# Nanobody design against an SHSP domain-containing protein

The target is an SHSP domain-containing protein from unclassified candidate division Zixibacteria.

Target sequence: MFDLRFAPHFIRFNNANTVWPDVDISETADNYLFKFEIPGMLKDDIKIWLENKTLTVSGEKKIPDNSERLIAERNFGKFERSFKLPETVDRDKVSAELVDGVLAITLLKVKVASEISIN

Starting nanobody, numbered sequentially: EVQLVESGGGLVQAGGSLRLSCVASGITGNFDFLAWYRQPPGNERDWVATILGSGTDYADSVKGRFTVSRDNAKNTLYLQMNSLEPEDTATYYCWDQVRPIWGQGTLVTVSS

Predicted complex (target, then binder):
Amino acid sequence: MFDLRFAPHFIRFNNANTVWPDVDISETADNYLFKFEIPGMLKDDIKIWLENKTLTVSGEKKIPDNSERLIAERNFGKFERSFKLPETVDRDKVSAELVDGVLAITLLKVKVASEISIN
Amino acid sequence: EVQLVESGGGLVQAGGSLRLSCVASGITGNFDFLAWYRQPPGNERDWVATILGSGTDYADSVKGRFTVSRDNAKNTLYLQMNSLEPEDTATYYCWDQVRPIWGQGTLVTVSS
């Protein structure tokens, strides 16, 4: 239950994981929209892959150099989140924008498939 | 605390049908980005079906035989399994991809 896309050295004992970055997902007639909160990151720090119906968003937020953190509540380090997408996503029509620390990934939908009846 | 509990598993003859349920408790908000996975004995966990809002998809091995659906009023995800084969024998897991949280699983055994 523990080994989907995690770093190779971690085993988790329950479903209550600390998972970051946070994401909101919304849907319209024409698309799905994923919004990830990743303040302080640049485009070059982030990788977005869509392979085998899986959207993967990964990156690394480096800890600032040369200072001791007396309180350490912010998320730093490597992250990876993966999402299994439905067939309605057009894998050739995906776009991403990073504005004000929010990564917005837009996934356009394909035309609705029709079942062909055998008469 | 959010929990997912699967039910509806059991022993069934090949060609038979089962309906699995996954009930979520402690959820605030929608139960909209979900999947079913299964783990055959001695094997890795395999993807079975996905639902995201209005969209669905299925693994090739179950397409046409299995149907995923949900009832958001009951915070319940369903998997209708028809024309079951011995190769469908596995522990079936409900997966909320966003939180994310796995259920504890329900065993399905299909006898030949």

Every structure and binding effect here is computed, not measured.

## Round 1

Problem: The starting nanobody, the first reference, receives isoleucine in place of Leu52, threonine in place of Asp57 and leucine in place of Gln97. Leu52 rests against target Tyr32 and Pro86, Asp57 forms a salt bridge with target Lys53, and Gln97 hydrogen-bonds to target Lys84's backbone. What happens?

Solution: Predicted affinity decreases sharply, and no reliable pose emerges. Losing the salt bridge may contribute, but no mutation is isolated.

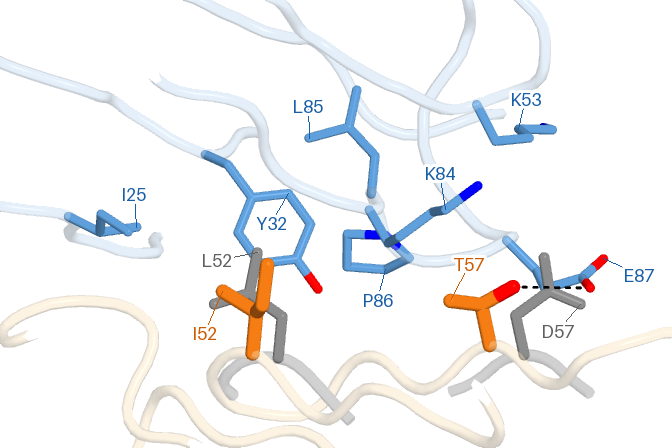
Binder mutations Leu52Ile and Asp57Thr near target Tyr32, Lys53 and Pro86, with old side chains gray, new ones orange and target residues blue. Here and below, any dashes link polar atoms that lie close in one sampled model; a bond that most other predictions lack is treated as absent in the text.

## Round 2

Problem: The binder gets phenylalanine in place of Leu34, methionine in place of Gln97 and glutamine in place of Pro100. Leu34 has no stable target contact, Gln97 meets target Lys84, and Pro100 touches target Val19. How does it fare?

Solution: Predicted affinity is essentially unchanged, so the reference stays. Met97 lies against target Phe83 and Lys84, and Gln100 still touches Val19. Binder Lys63 gains a salt bridge to target Glu87 while binder Thr56 loses its backbone bond there, so effects may cancel.

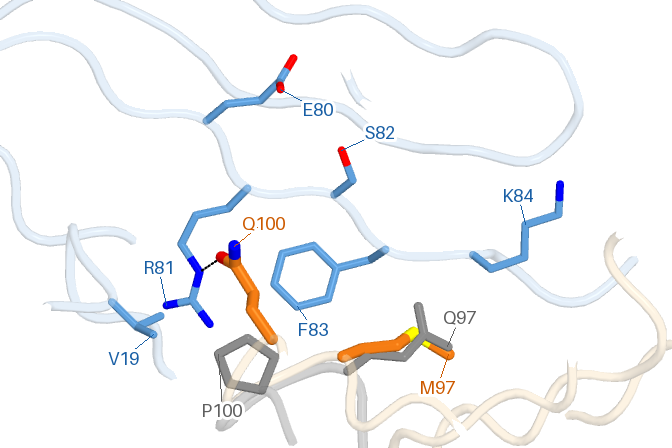
Gln97Met and Pro100Gln near target Val19, Phe83 and Lys84.

## Round 3

Problem: Binder Gly53, in CDR2, only grazes target Glu27. What does tyrosine in its place do?

Solution: Predicted affinity decreases. The ring reaches Glu27, but binder Leu52, Ser54 and Gly55 lose their backbone hydrogen bonds to target Tyr32 and Glu27, suggesting a distorted loop.

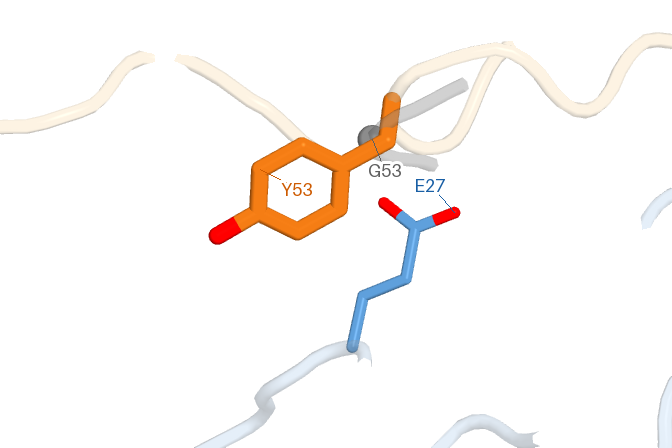
Gly53Tyr beside target Glu27.

## Round 4

Problem: Binder Phe33 contacts target Ile25, Phe34, Phe83 and Lys84. What follows from valine in its place, with methionine in place of Gln97 (by target Lys84) and glutamine in place of Pro100 (by target Val19)?

Solution: Predicted affinity increases, and this becomes the reference. Val33 keeps the Ile25 contact, Met97 covers Phe83 and Lys84, and Gln100 stays on Val19. Valine and flexible methionine may fit this hydrophobic patch better, though neither is tested alone.

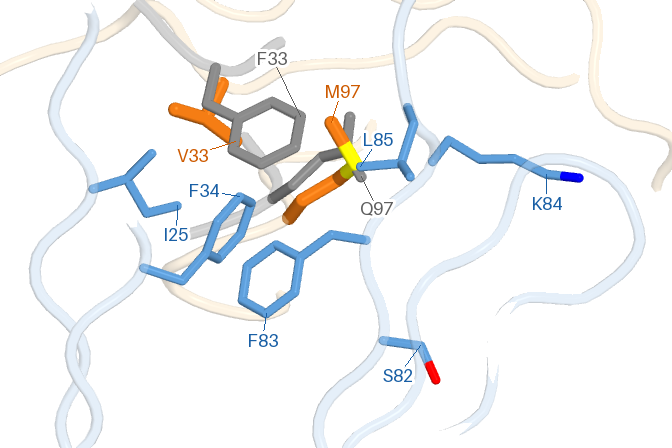
Phe33Val and Gln97Met near target Ile25, Phe83 and Lys84.

## Round 5

Problem: What about serine in place of binder Gly53, at the edge of target Glu27?

Solution: A steep decrease in predicted affinity follows, with no dependable pose. Serine is small, so the loop may need a backbone shape that glycine adopts most easily.

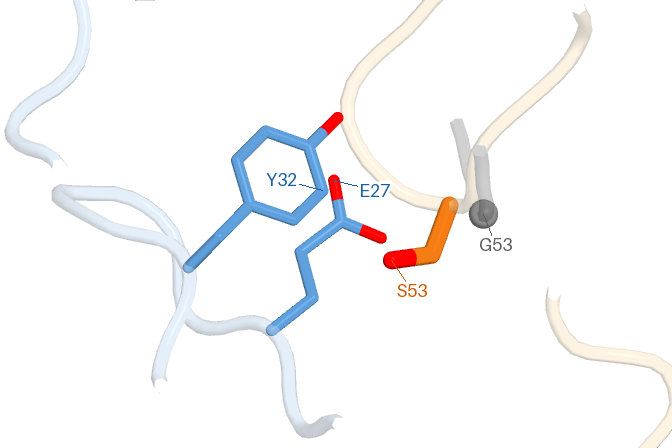
Gly53Ser, overlaid on the reference pose, near target Glu27 and Tyr32.

## Round 6

Problem: Binder Gly55 hydrogen-bonds through its backbone to target Tyr32. How does isoleucine in its place compare?

Solution: Predicted affinity decreases. Ile55 touches target Pro86, but the Tyr32 bond disappears, as does binder Thr56's backbone bond to target Glu87. New polar contacts elsewhere apparently cannot offset a shifted loop.

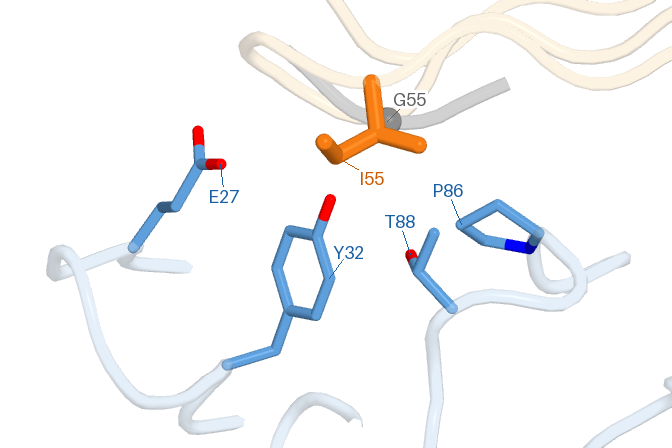
Gly55Ile near target Tyr32 and Pro86.

## Round 7

Problem: Binder Val33 sits against target Ile25. What is the effect of asparagine in its place?

Solution: Predicted affinity decreases greatly. Asn33 hardly reaches Ile25, which binder Leu52 now contacts. A polar amide probably suits this greasy surface poorly.

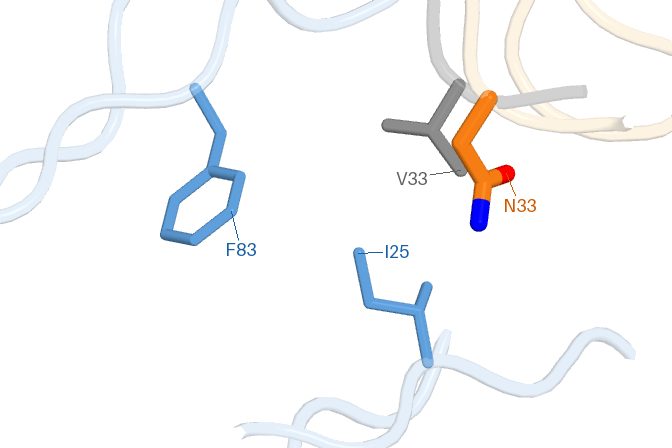
Val33Asn near target Ile25 and Phe83.

## Round 8

Problem: What results from glutamate in place of binder Gly53, which brushes target Glu27?

Solution: There is a large decrease in predicted affinity, and the pose is uncertain. Charge repulsion is possible, but neutral replacements also suffer, pointing to the loss of glycine itself.

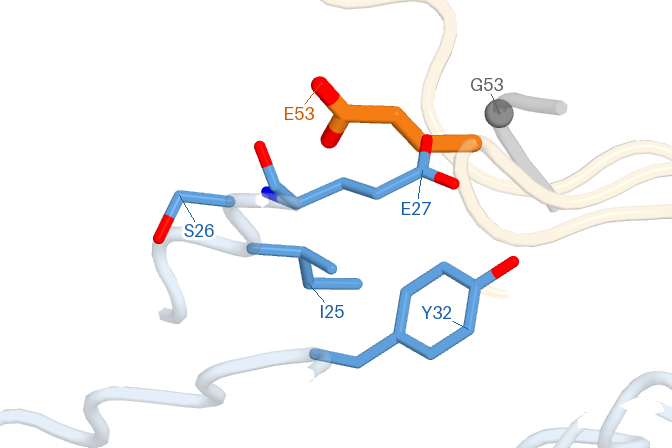
Gly53Glu, overlaid on the reference pose, near target Glu27 and Tyr32.

## Round 9

Problem: The binder takes alanine in place of Leu52, leucine in place of Asp57 and asparagine in place of Met97. The originals contact target Tyr32, Lys53 and Phe83, respectively. What is the result?

Solution: Predicted affinity decreases steeply, without a trustworthy pose. Hydrophobic bulk and a salt-bridging charge go together, so the cause cannot be singled out.

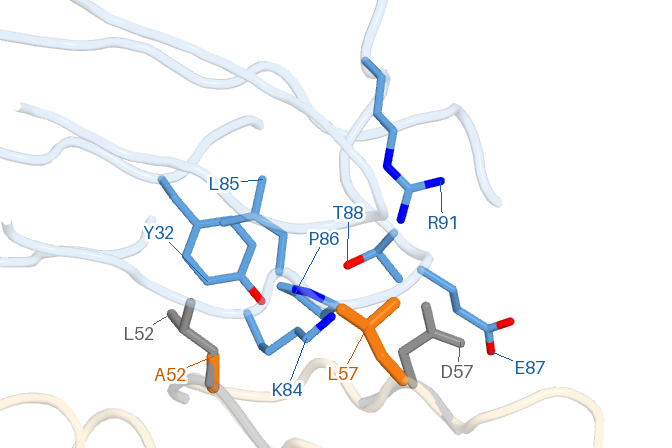
Leu52Ala and Asp57Leu, overlaid on the reference pose, near target Tyr32, Pro86 and Glu87.

## Round 10

Problem: The binder has phenylalanine in place of Leu52, asparagine in place of Ser54 and lysine in place of Asp57. The originals meet target Tyr32, Glu27 and Lys53, respectively. Which way does the prediction go?

Solution: Predicted affinity decreases sharply, and no convincing complex forms. Lys57 could repel target Lys53, though either other mutation might be responsible.

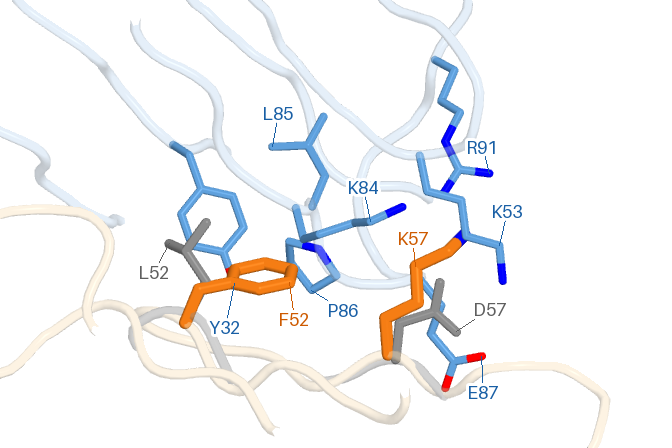
Leu52Phe and Asp57Lys, overlaid on the reference pose, near target Tyr32, Lys53 and Glu87.

## Round 11

Problem: Binder Ser54 hydrogen-bonds to target Glu27 through both backbone and side chain. What does alanine in its place do?

Solution: Predicted affinity decreases. Only the backbone bond remains, suggesting that the hydroxyl's bond to the carboxylate matters.

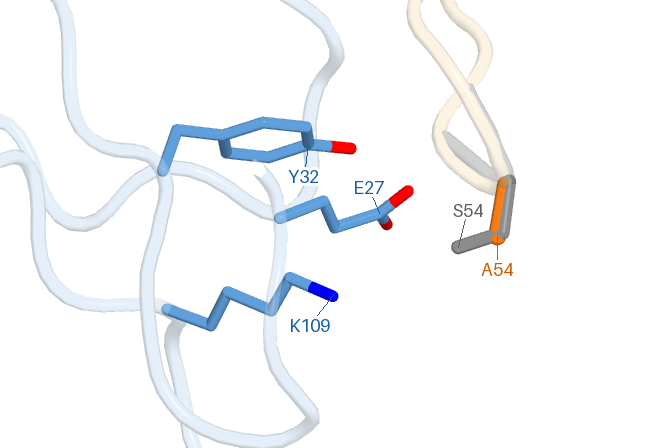
Ser54Ala near target Glu27, Tyr32 and Lys109.

## Round 12

Problem: Binder Leu52 nestles against target Tyr32 and Pro86. What happens with tryptophan in its place?

Solution: The decrease in predicted affinity is large, and the pose is unreliable. The indole may be too bulky here.

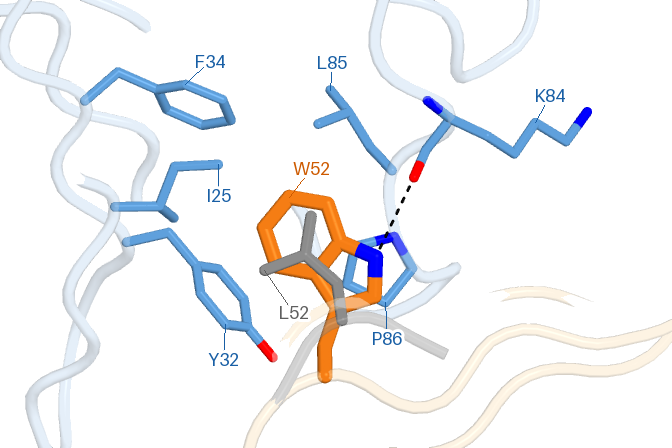
Leu52Trp near target Tyr32, Phe34 and Pro86.

## Round 13

Problem: Binder Leu34 makes no lasting target contact. What comes of phenylalanine in its place, this time alone?

Solution: Predicted affinity increases, making this the new reference. Binder Phe34 has no stable target contact either, so contacts do not explain the gain. It may support the neighboring loops from within.

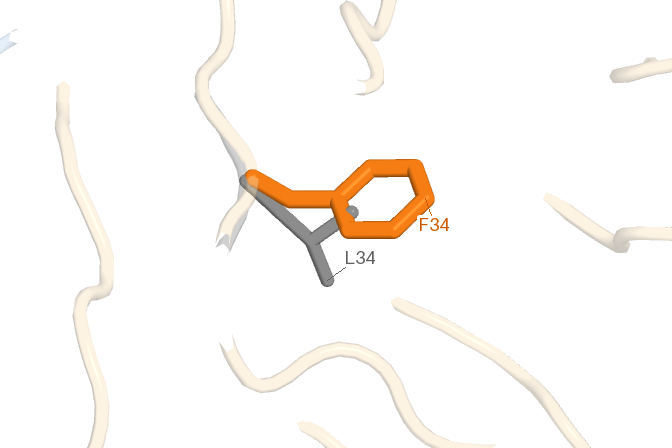
Leu34Phe, with no target residue close enough to draw.

## Round 14

Problem: The binder carries tyrosine in place of Leu52, alanine in place of Gly55 and isoleucine in place of Tyr58. Leu52 and Gly55 bond to target Tyr32 through their backbones, while Tyr58 skims target Lys53. How does it compare?

Solution: Predicted affinity decreases greatly, leaving no credible pose. Crowding in CDR2 is plausible, but the individual effects are unresolved.

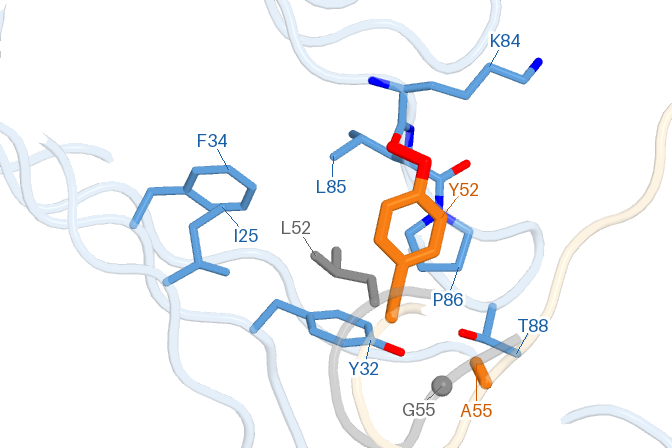
Leu52Tyr and Gly55Ala near target Tyr32 and Pro86.

## Round 15

Problem: With binder Phe34 present, what does tryptophan do in place of Leu52, which touches target Tyr32 and Pro86?

Solution: Again, predicted affinity decreases sharply. Trp52 keeps those contacts, adds target Phe34, Phe83, Lys84, Leu85 and Leu107, and hydrogen-bonds to Lys84's backbone, while binder Thr50 loses Lys84. The added contacts do not explain the drop, but the large ring may strain the fit.

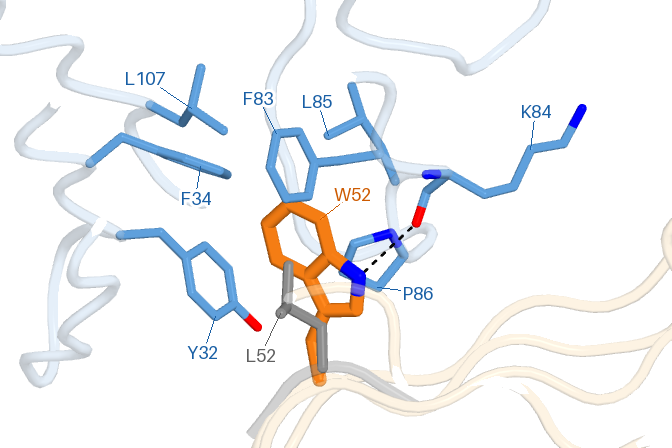
Leu52Trp among target Tyr32, Phe34, Lys84 and Leu107.

## Round 16

Problem: How does the binder respond to asparagine in place of Gly53, lightly touching target Glu27?

Solution: Predicted affinity decreases steeply, with no settled pose. Asparagine can often adopt glycine-like backbone angles, so this turn may also lack room for a side chain.

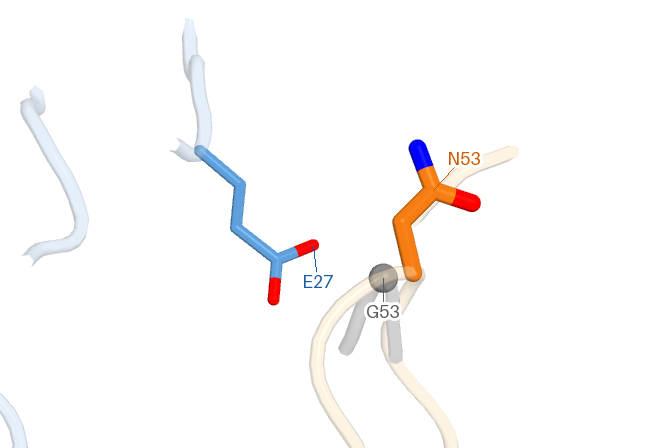
Gly53Asn, overlaid on the reference pose, beside target Glu27.

## Round 17

Problem: What follows from proline in place of binder Ser54, a hydrogen-bond partner of target Glu27?

Solution: Predicted affinity decreases sharply. Pro54 touches Glu27 without hydrogen-bonding to it. Proline lacks both the hydroxyl and the backbone NH, which probably explains why it costs more than alanine.

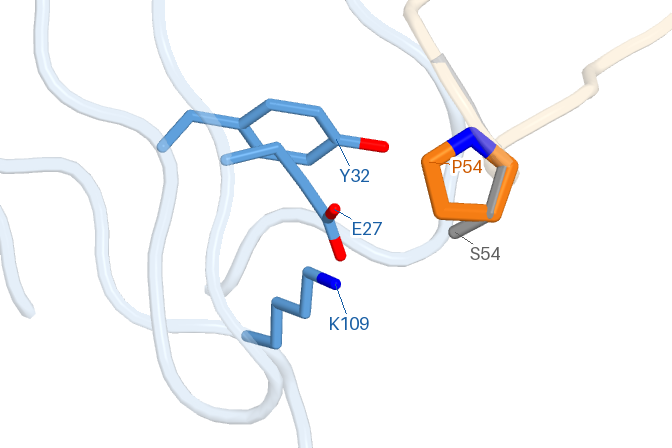
Ser54Pro near target Glu27, Tyr32 and Lys109.

## What the predictions favor

The best design comes from round 13 and carries Val33, Phe34, Met97 and Gln100. Its modelled interface is confident, and its predicted affinity is far above the starting design's.

Final sequence: EVQLVESGGGLVQAGGSLRLSCVASGITGNFDVFAWYRQPPGNERDWVATILGSGTDYADSVKGRFTVSRDNAKNTLYLQMNSLEPEDTATYYCWDMVRQIWGQGTLVTVSS

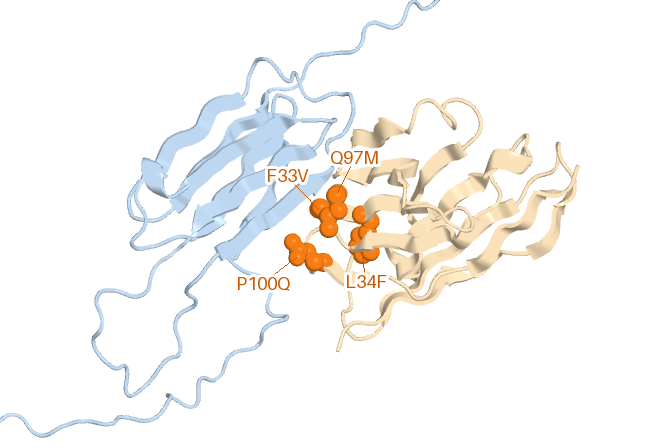
The final complex, with the target pale blue, the binder pale orange and mutated side chains as orange spheres.

The predictions favor a compact hydrophobic residue at binder position 33, facing target Ile25 and Phe83. Binder Met97 on target Phe83 and Lys84 and binder Gln100 on target Val19 fit well, though their separate contributions are unknown. Phenylalanine at binder position 34 appears to help indirectly.

In CDR2, they favor Leu52 against target Tyr32 and Pro86, glycines at 53 and 55, and Ser54 hydrogen-bonding to target Glu27. Binder Asp57 pairs with target Lys53 but is never changed alone. Backbone bonds from binder Thr56 to target Glu87 and binder Val98 to target Arg81 further anchor the complex.

The changes to avoid in the binder are a polar amide at 33, bulky aromatics at 52, replacing either glycine, and removing Ser54's hydrogen bonds.